The starting design is a 126-residue nanobody aimed at a WD40 repeat domain-containing protein from Streptomyces. Residues are numbered sequentially along each chain, with no antibody scheme.

Target: MVVISPDGTWLATGGDDGRVWIWDAATGRTTATLTGHTGSVTAVAISPDGTQLATVSNDRTVLIWDRSSGDLVTAMRTEGALRALKWTPGGDGLAAGGDLGLYLYDFDPGVQPTS

Starting nanobody: QVQLVESGGGLVQAGGSLRLSCAASGRTSNLLMMGWFRQAQGKEREFVATIWWVIGSTYYTNSVKGRFTISRDDATNTVYLQMNSLKPEDTAIYYCAALPPGKGGDADDVSSYSYWGQGTQVTVSS

Predicted starting complex, target first:
């Protein structure tokens, strides 16, 4: 899987070893590696403003990363394997889908993800 | 397993053109990039051109920009290298290469590519 940033300047890909690679779109070079997943990365999604990256893995987690620092922002456990991710247009929520169905996550203050 | 088969090499006069083809077979549905490297006699294998399989972005070594064009046909899992305005310095064995899923790398780095064809000779006479 490959996702392109909203401004087209970088791409993200997920690997079988749990790594996420960031690529410079103009040169085709890997510029960063995000580590934290312990299983294959099955989906990657870039937030609408390009500042965050969501990744899901066979390790039954969803990780949210800050793009500029590469730091992990949030980690969530999932009940089953997820294979699809999409941010809401405003970047305040995330939809994820897999074998057990569709999950909606909302990142507004005081609101917890629902299954 | 991915198998790559090149064709289209040959002898051509300087200023002429050739079109190389590389057909991929096997487990090709998730390759990231396919491209071309070349090796002249007595030299190391060097990057020529590569293309992102799904997004179509292309990368070229400086010496071939404006003369060579890489393209793909998704229906046949084939990449092409159109080589125009050929020079004697383009003489080399041209190798097709594929960069597999689940790896990082650099588009122009030979070590990033895991699958290789057997090569096709291109000879440009003056």
């Amino acid at each position: 899987m490959v996702v392109i940033s909203p401004d087209g300047t970088w791409l993200a890909t997920g690997g079988d070893d749990g790594r996420v690679w960031i690529w410079d779109a103009a040169t085709g070079r890997t510029t960063a590696t995000l580590t934290g997943h312990t299983g294959s990365v099955t989906a990657v999604a870039i937030s609408p403003d390009g500042t965050q990256l969501a990744t899901v893995s066979n390790d039954r987690t969803v990780l949210i990363w800050d793009r500029s620092s590469g730091d992990l922002v949030t980690a969530m456990r999932t009940e089953g394997a997820l294979r699809a991710l999409k941010w809401t247009p405003g970047g305040d929520g995330l939809a994820a889908g897999g074998d057990l169905g569709l999950y909606l996550y909302d990142f507004d203050p005081g609101v917890q993800p629902t299954s | 397993q991915v198998q790559l088969v090149e064709s289209g090499g040959g002898l051509v006069q300087a200023g002429g053109s050739l079109r190389l083809s590389c057909a991929a077979s096997g487990r090709t549905s998730n390759l990231l990039m396919m491209g071309w490297f070349r090796q002249a006699q007595g030299k190391e294998r060097e990057f020529v051109a590569t293309i992102w399989w799904v997004i179509g972005s292309t990368y070229y070594t400086n010496s071939v920009k404006g003369r060579f064009t890489i393209s793909r046909d998704d229906a046949t899992n084939t990449v092409y290298l159109q080589m125009n305005s050929l020079k004697p310095e383009d003489t080399a064995i041209y190798y097709c290469a594929a960069l597999p899923p689940g790896k990082g790398g650099d588009a122009d780095d030979v070590s990033s590519y895991s699958y290789w064809g057997q090569g096709t000779q291109v000879t440009v006479s003056s």

All structures and changes in binding here are computed, and none has been confirmed by measurement.

The nanobody sits across several target strands and a short loop. M33 in CDR1 rests on the target's W23. In CDR2, W52, V54 and I55 cover a mostly hydrophobic patch made of the target's V2, I4, L11, T13 and W23, while Y59 lies along its A25–T27 loop. CDR3 residues 105–107 hydrogen-bond to the target backbone at G28 and T30, and the binder's D106 and D108 form salt bridges with the target's R29. Each step makes a few replacements in the running best and is compared with it.

What does W52L+P101I do? It is predicted to bind much better and becomes the running best. The smaller L52 gives up the target's V2, T13 and W23 and takes over L11 from the binder's I55. In CDR3, I101 packs against the target's V2 and T13, where proline had no steady contact. It also makes a backbone hydrogen bond to T13, perhaps because isoleucine has the amide hydrogen that proline lacks. The binder's L32 gains target W23, and M33 gains G28. The two replacements seem to share out the patch, but neither can be credited alone.

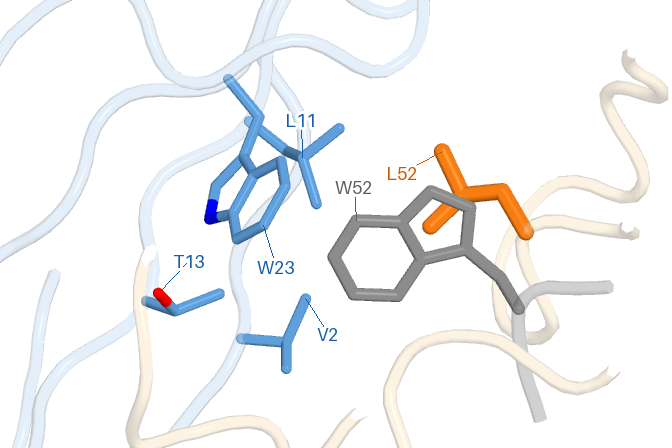
W52L by target V2, L11, T13 and W23, with the old side chain gray, the new one orange and the target blue. In every panel, a dashed line is a polar contact in that particular model; the text goes by what most predictions agree on, which may be fewer bonds.

How does M33F+D106I+A107Y fare? Predicted affinity falls sharply. F33 keeps methionine's contacts, but the uncharged I106 cannot form a salt bridge with the target's R29. Y107 lies against target G28 and R29 without alanine's backbone hydrogen bond, and the binder's G105 loses a bond to T30. Extra bulk seems a poor trade for these polar links.

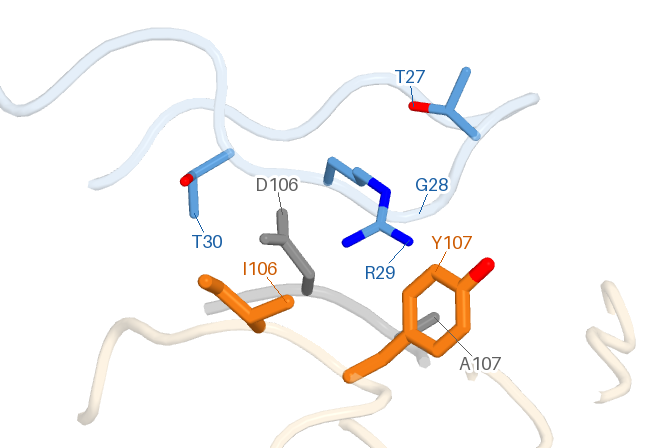
A107Y and D106I beside target T27 to T30.

What about S57R+G105M? It is predicted to bind far worse. In CDR2, R57 gains a hydrogen bond to the backbone of target A25, and M105 preserves glycine's bonds to T30. The binder's M33 and Y59 lose some packing, but the contacts hardly explain so large a drop.

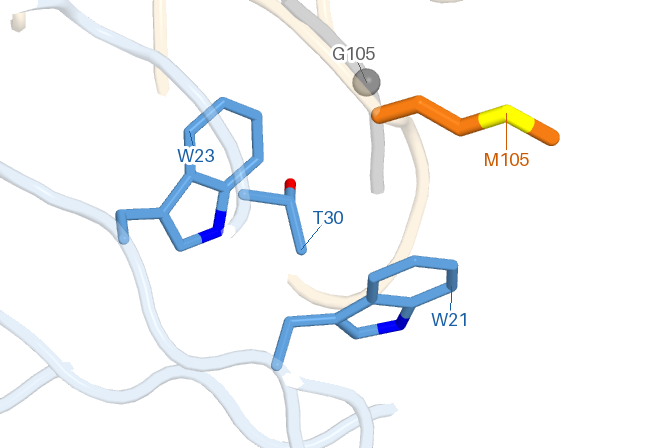
G105M near target W21, W23 and T30.

Does L31I+A107Y make a difference? The pair is predicted to be tolerated, with about the same binding, and the running best stays. Position 31 in CDR1 has no steady contact either way. Y107 spreads over the target's T27, G28 and R29, this time keeping the backbone bond to G28, so a ring evidently can fit here.

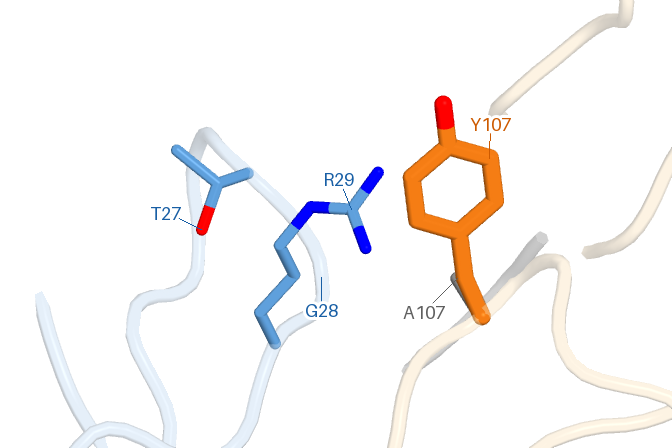
A107Y against target T27, G28 and R29.

What comes of L52D+G105L+D106I? It is predicted to be very damaging, and the model cannot place the nanobody with confidence. The likely costs include putting a charge by the target's hydrophobic L11 and removing one that paired with R29.

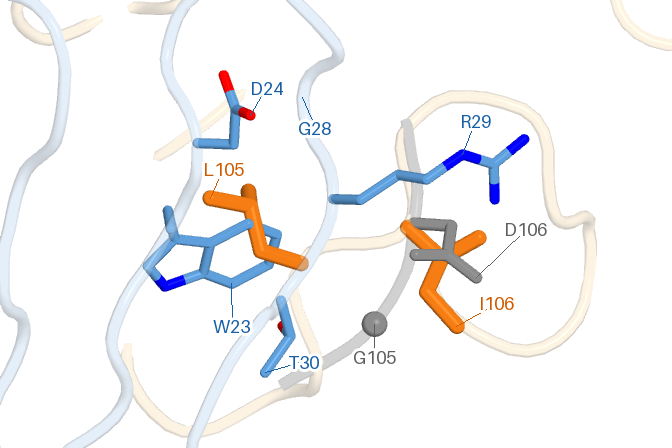
G105L and D106I, laid onto the earlier pose, near target W23, G28, R29 and T30.

And I55G+G105S+A107E? Predicted binding is much worse, with no reliable pose. Glycine removes the side chain that covered the target's I4, and the other two replacements alter the CDR3 stretch bonded to G28 and T30. Any of them could be responsible.

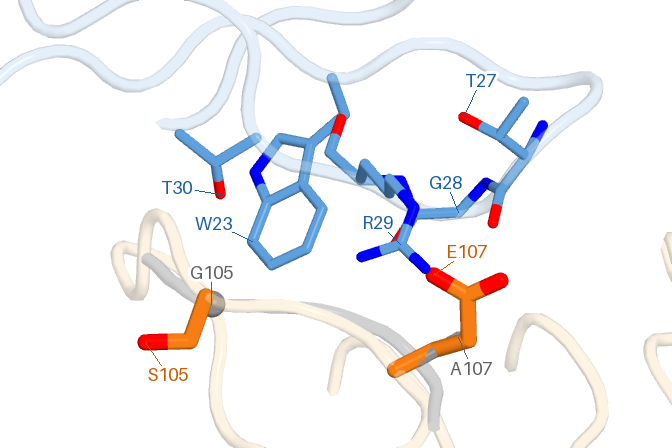
G105S and A107E, laid onto the earlier pose, near target T27 to T30.

Where does I101N+D108N lead? Predicted affinity falls. The polar N101 still touches the target's V2 but loses both the packing and the backbone bond at T13. N108 resembles aspartate in shape, yet without the charge it only grazes R29.

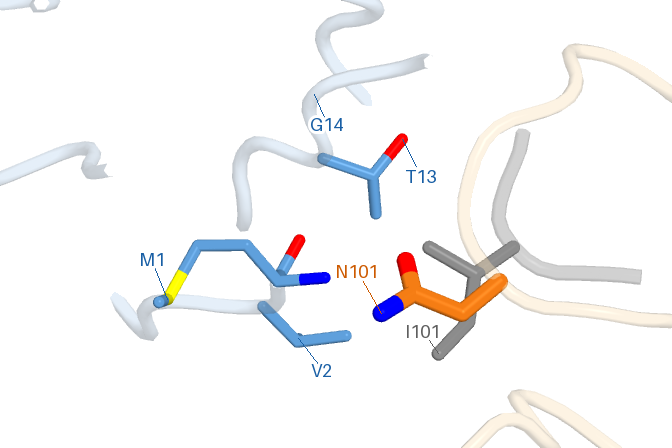
I101N near target M1, V2, T13 and G14.

How does L52V+L99I+D108E compare? It is predicted to bind worse. The shorter V52 no longer reaches the target's L11, I99 in CDR3 loses leucine's contact with W23, and E108 loses the salt bridge to R29 despite keeping its charge. Length and branching seem to matter even between similar residues.

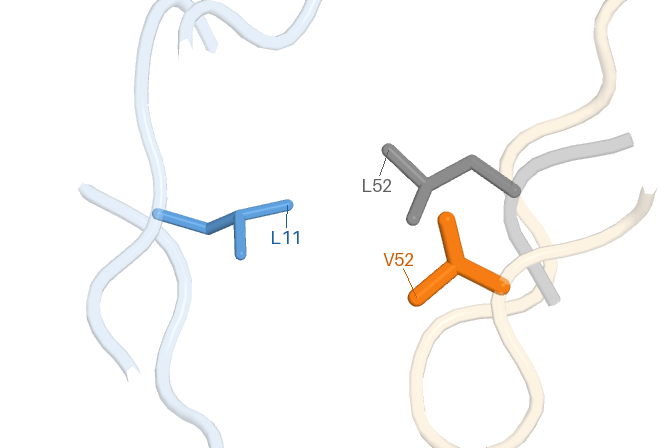
L52V beside target L11.

What happens with L52Y+G102N+D108N? Predicted affinity drops steeply. Y52 keeps the target's L11, adds A25 and G28, and hydrogen-bonds to the backbone of D24. Position 102 in CDR3 stays at the fringe, while N108 lets go of R29. The lost salt bridge may contribute, and the tyrosine's new contacts do not rescue the combination.

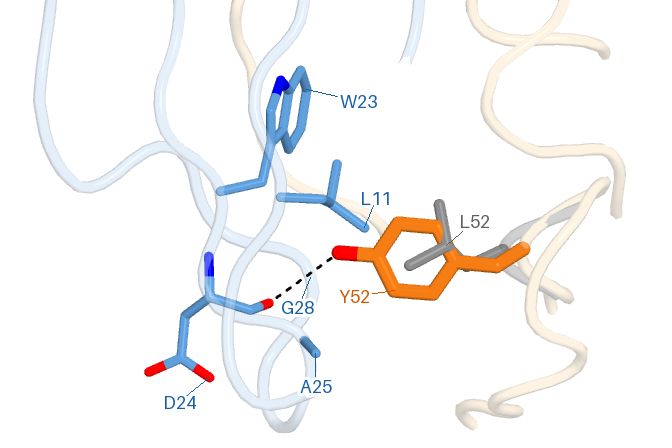
L52Y among target L11, W23, D24, A25 and G28.

What is the effect of Y59L+A107V? It is predicted to be highly damaging. Tyrosine lay along target A25–G28 and bonded to the A25 backbone, whereas L59 only brushes the target. V107 loses the backbone bond to G28, G105 loses one to T30, and D106 parts from R29. The whole CDR3 edge appears to loosen, even though S57 picks up a bond to A25.

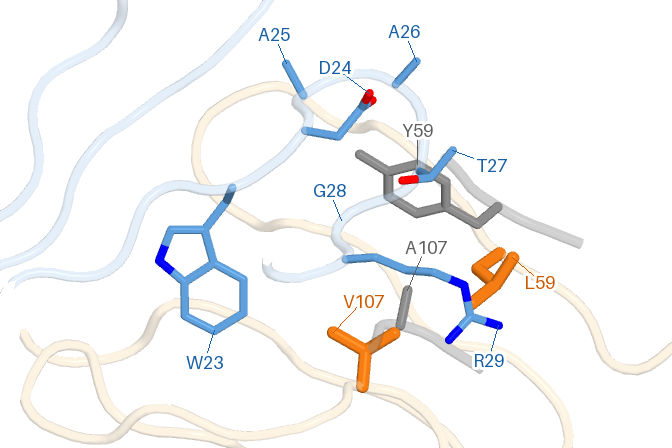
Y59L and A107V along target W23 to R29.

How does L32W+K103R+G105L turn out? It is predicted to bind far worse, and its placement is uncertain. L32 fitted against the target's T13 and W23, while K103 in CDR3 made only glancing contact. Tryptophan at 32 or leucine at 105 may crowd the interface, though no dependable structure shows this.

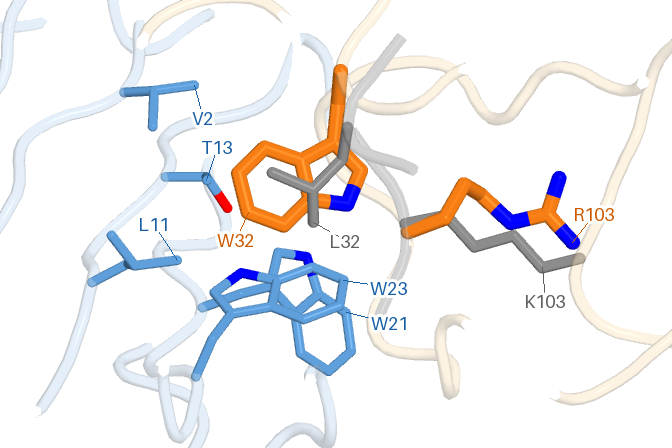
L32W and K103R near target L11, T13, W21 and W23.

What follows from M33E+I101N? Predicted affinity falls a long way, and no convincing pose emerges. Both replacements put polar groups where hydrophobic side chains met the target, M33 at W23 and I101 at V2 and T13. Burying such groups without partners is usually costly.

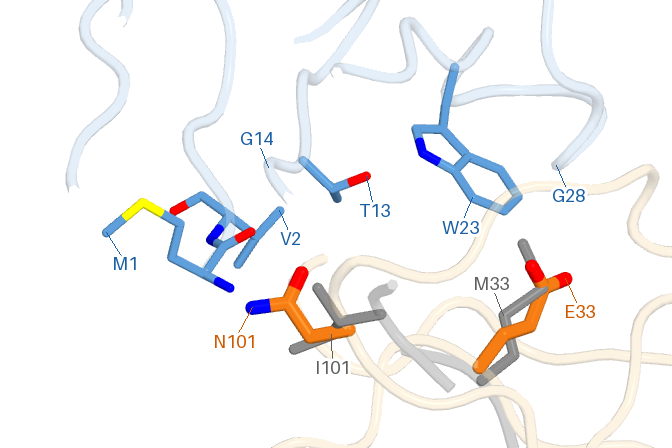
I101N and M33E near target V2, T13, W23 and G28.

What does S57K+G102D+A107Y bring? It is predicted to bind better and becomes the running best. Y107 again covers the target's T27, G28 and R29 while keeping the backbone bond, and the binder's Y59 gives up packing on A26 and T27. K57 only skims target A25 and A26, as D102 does G15 and W21. Since A107Y with L31I brought no predicted gain, the new charges may contribute, but their contacts do not show how.

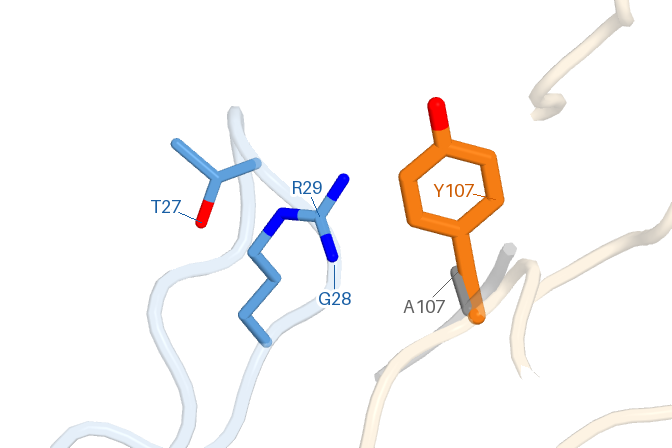
A107Y beside target T27, G28 and R29.

Building on that design, how does L52M+K57W+G104W do? It is predicted to be strongly damaging, leaving no trustworthy pose. Methionine replaces the leucine on target L11, and two large rings arrive at lightly touching positions. G104 in CDR3 lies near the target's W21, W23 and T30, where there may be little room.

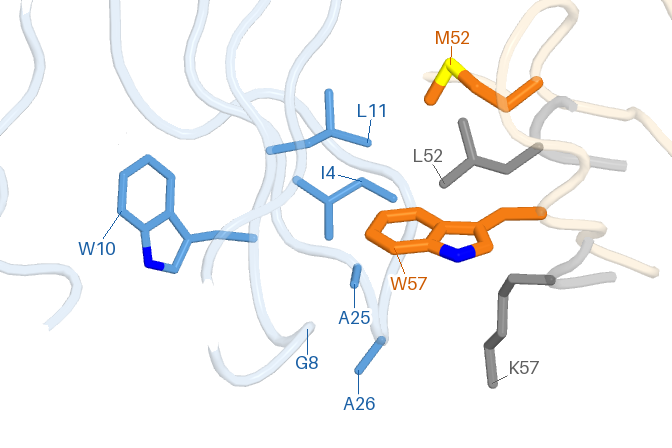
K57W and L52M near target I4, L11, A25 and A26.

What about L52Y+I55L+Y59F, all in CDR2? Predicted binding is worse. Y52 again bonds to the backbone of target D24, and L55 adds L11 and A25 to its contact with I4. However, F59 has no hydroxyl and loses the bond to A25, and the binder's V54 comes off V2 and I4. Those losses may outweigh the added packing.

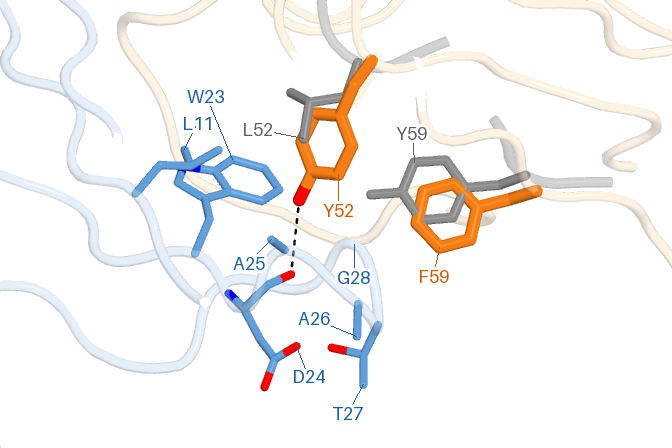
Y59F and L52Y near target L11 and W23 to G28.

How does M33S+G104A fare? Predicted affinity falls sharply, and the binding position is unresolved. Serine is probably too short to cover the target's W23 and G28 as methionine did. Alanine might also restrict a CDR3 conformation that glycine allows.

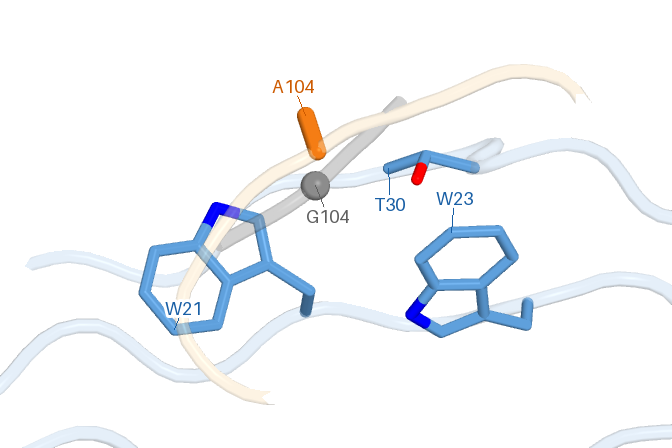
G104A near target W21, W23 and T30.

What does K57S+I101L+G105S do? It is predicted to bind much worse, again without a reliable pose. Position 57 returns to serine, leucine changes the branching of the residue that met target M1 and T13, and the glycine bonded to T30 gains a side chain. Every variant replacing G105 has fared badly, though always with other replacements present.

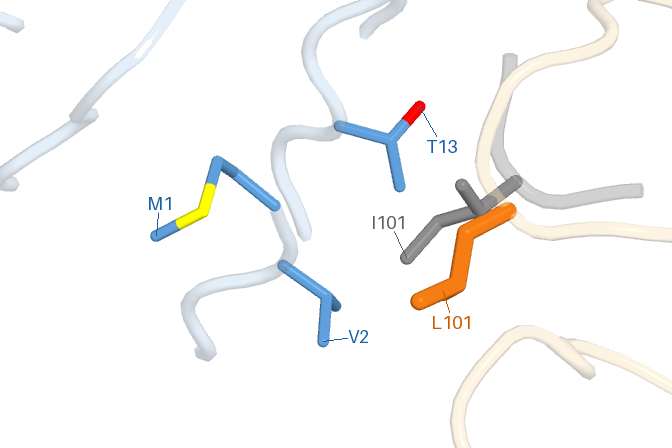
I101L near target M1, V2 and T13.

And L32I+K57L+Y59H? The set is predicted to be very damaging. I32 keeps the target's W23 but loses T13, while L57 gains packing on A26. The shorter H59 bonds to the backbone of T27 instead of A25 and leaves G28, suggesting that tyrosine's reach matters along this loop.

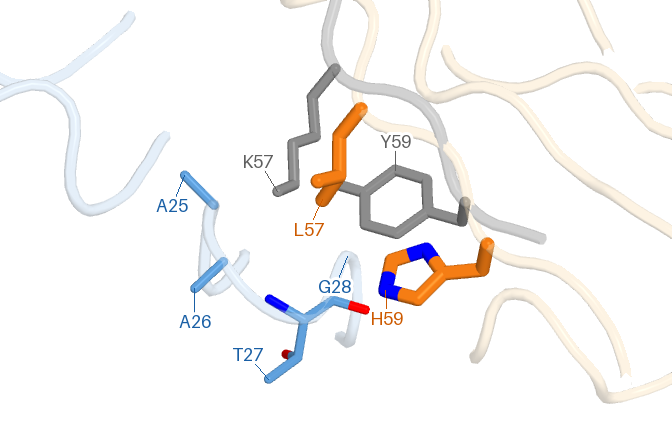
Y59H and K57L along target A25 to G28.

The best design overall carries W52L+S57K+P101I+G102D+A107Y. It is predicted to bind far better than the start, and its modelled interface is moderately confident.

Final nanobody: QVQLVESGGGLVQAGGSLRLSCAASGRTSNLLMMGWFRQAQGKEREFVATILWVIGKTYYTNSVKGRFTISRDDATNTVYLQMNSLKPEDTAIYYCAALPIDKGGDYDDVSSYSYWGQGTQVTVSS

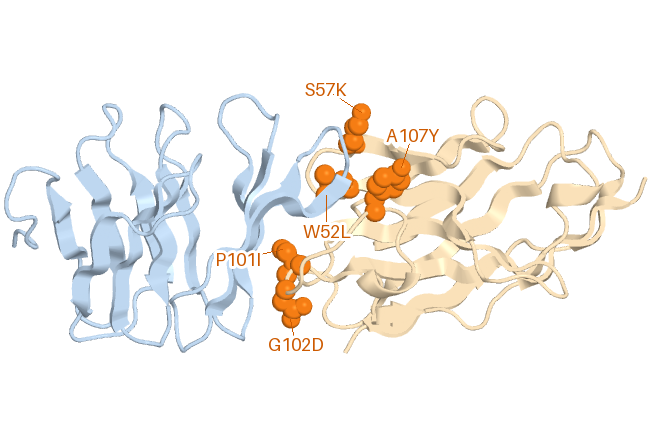
The final complex, with the target pale blue, the binder pale orange and side chains that differ from the start as orange spheres.

For this target, the predictions favor closely fitted hydrophobic side chains on the strands: binder L32, M33 and L99 around target W23, L52 on L11, V54 and I55 on V2 and I4, and I101 on M1 and T13, with its backbone bond to T13. Along the target's loop and the next strand, they favor Y59 bonded to A25, backbone pairing from positions 105 and 107 to T30 and G28, and aspartates at 106 and 108 facing R29. Tyrosine fits at 107 when the backbone bond survives, and the best design has charged residues at the peripheral positions 57 and 102.

Because replacements always came in groups, the cautions are inferences too. The predictions argue against polar residues on the hydrophobic patch, disturbing the salt bridges to R29, replacing the binder's Y59, G104 or G105, and adding bulk at the expense of existing hydrogen bonds.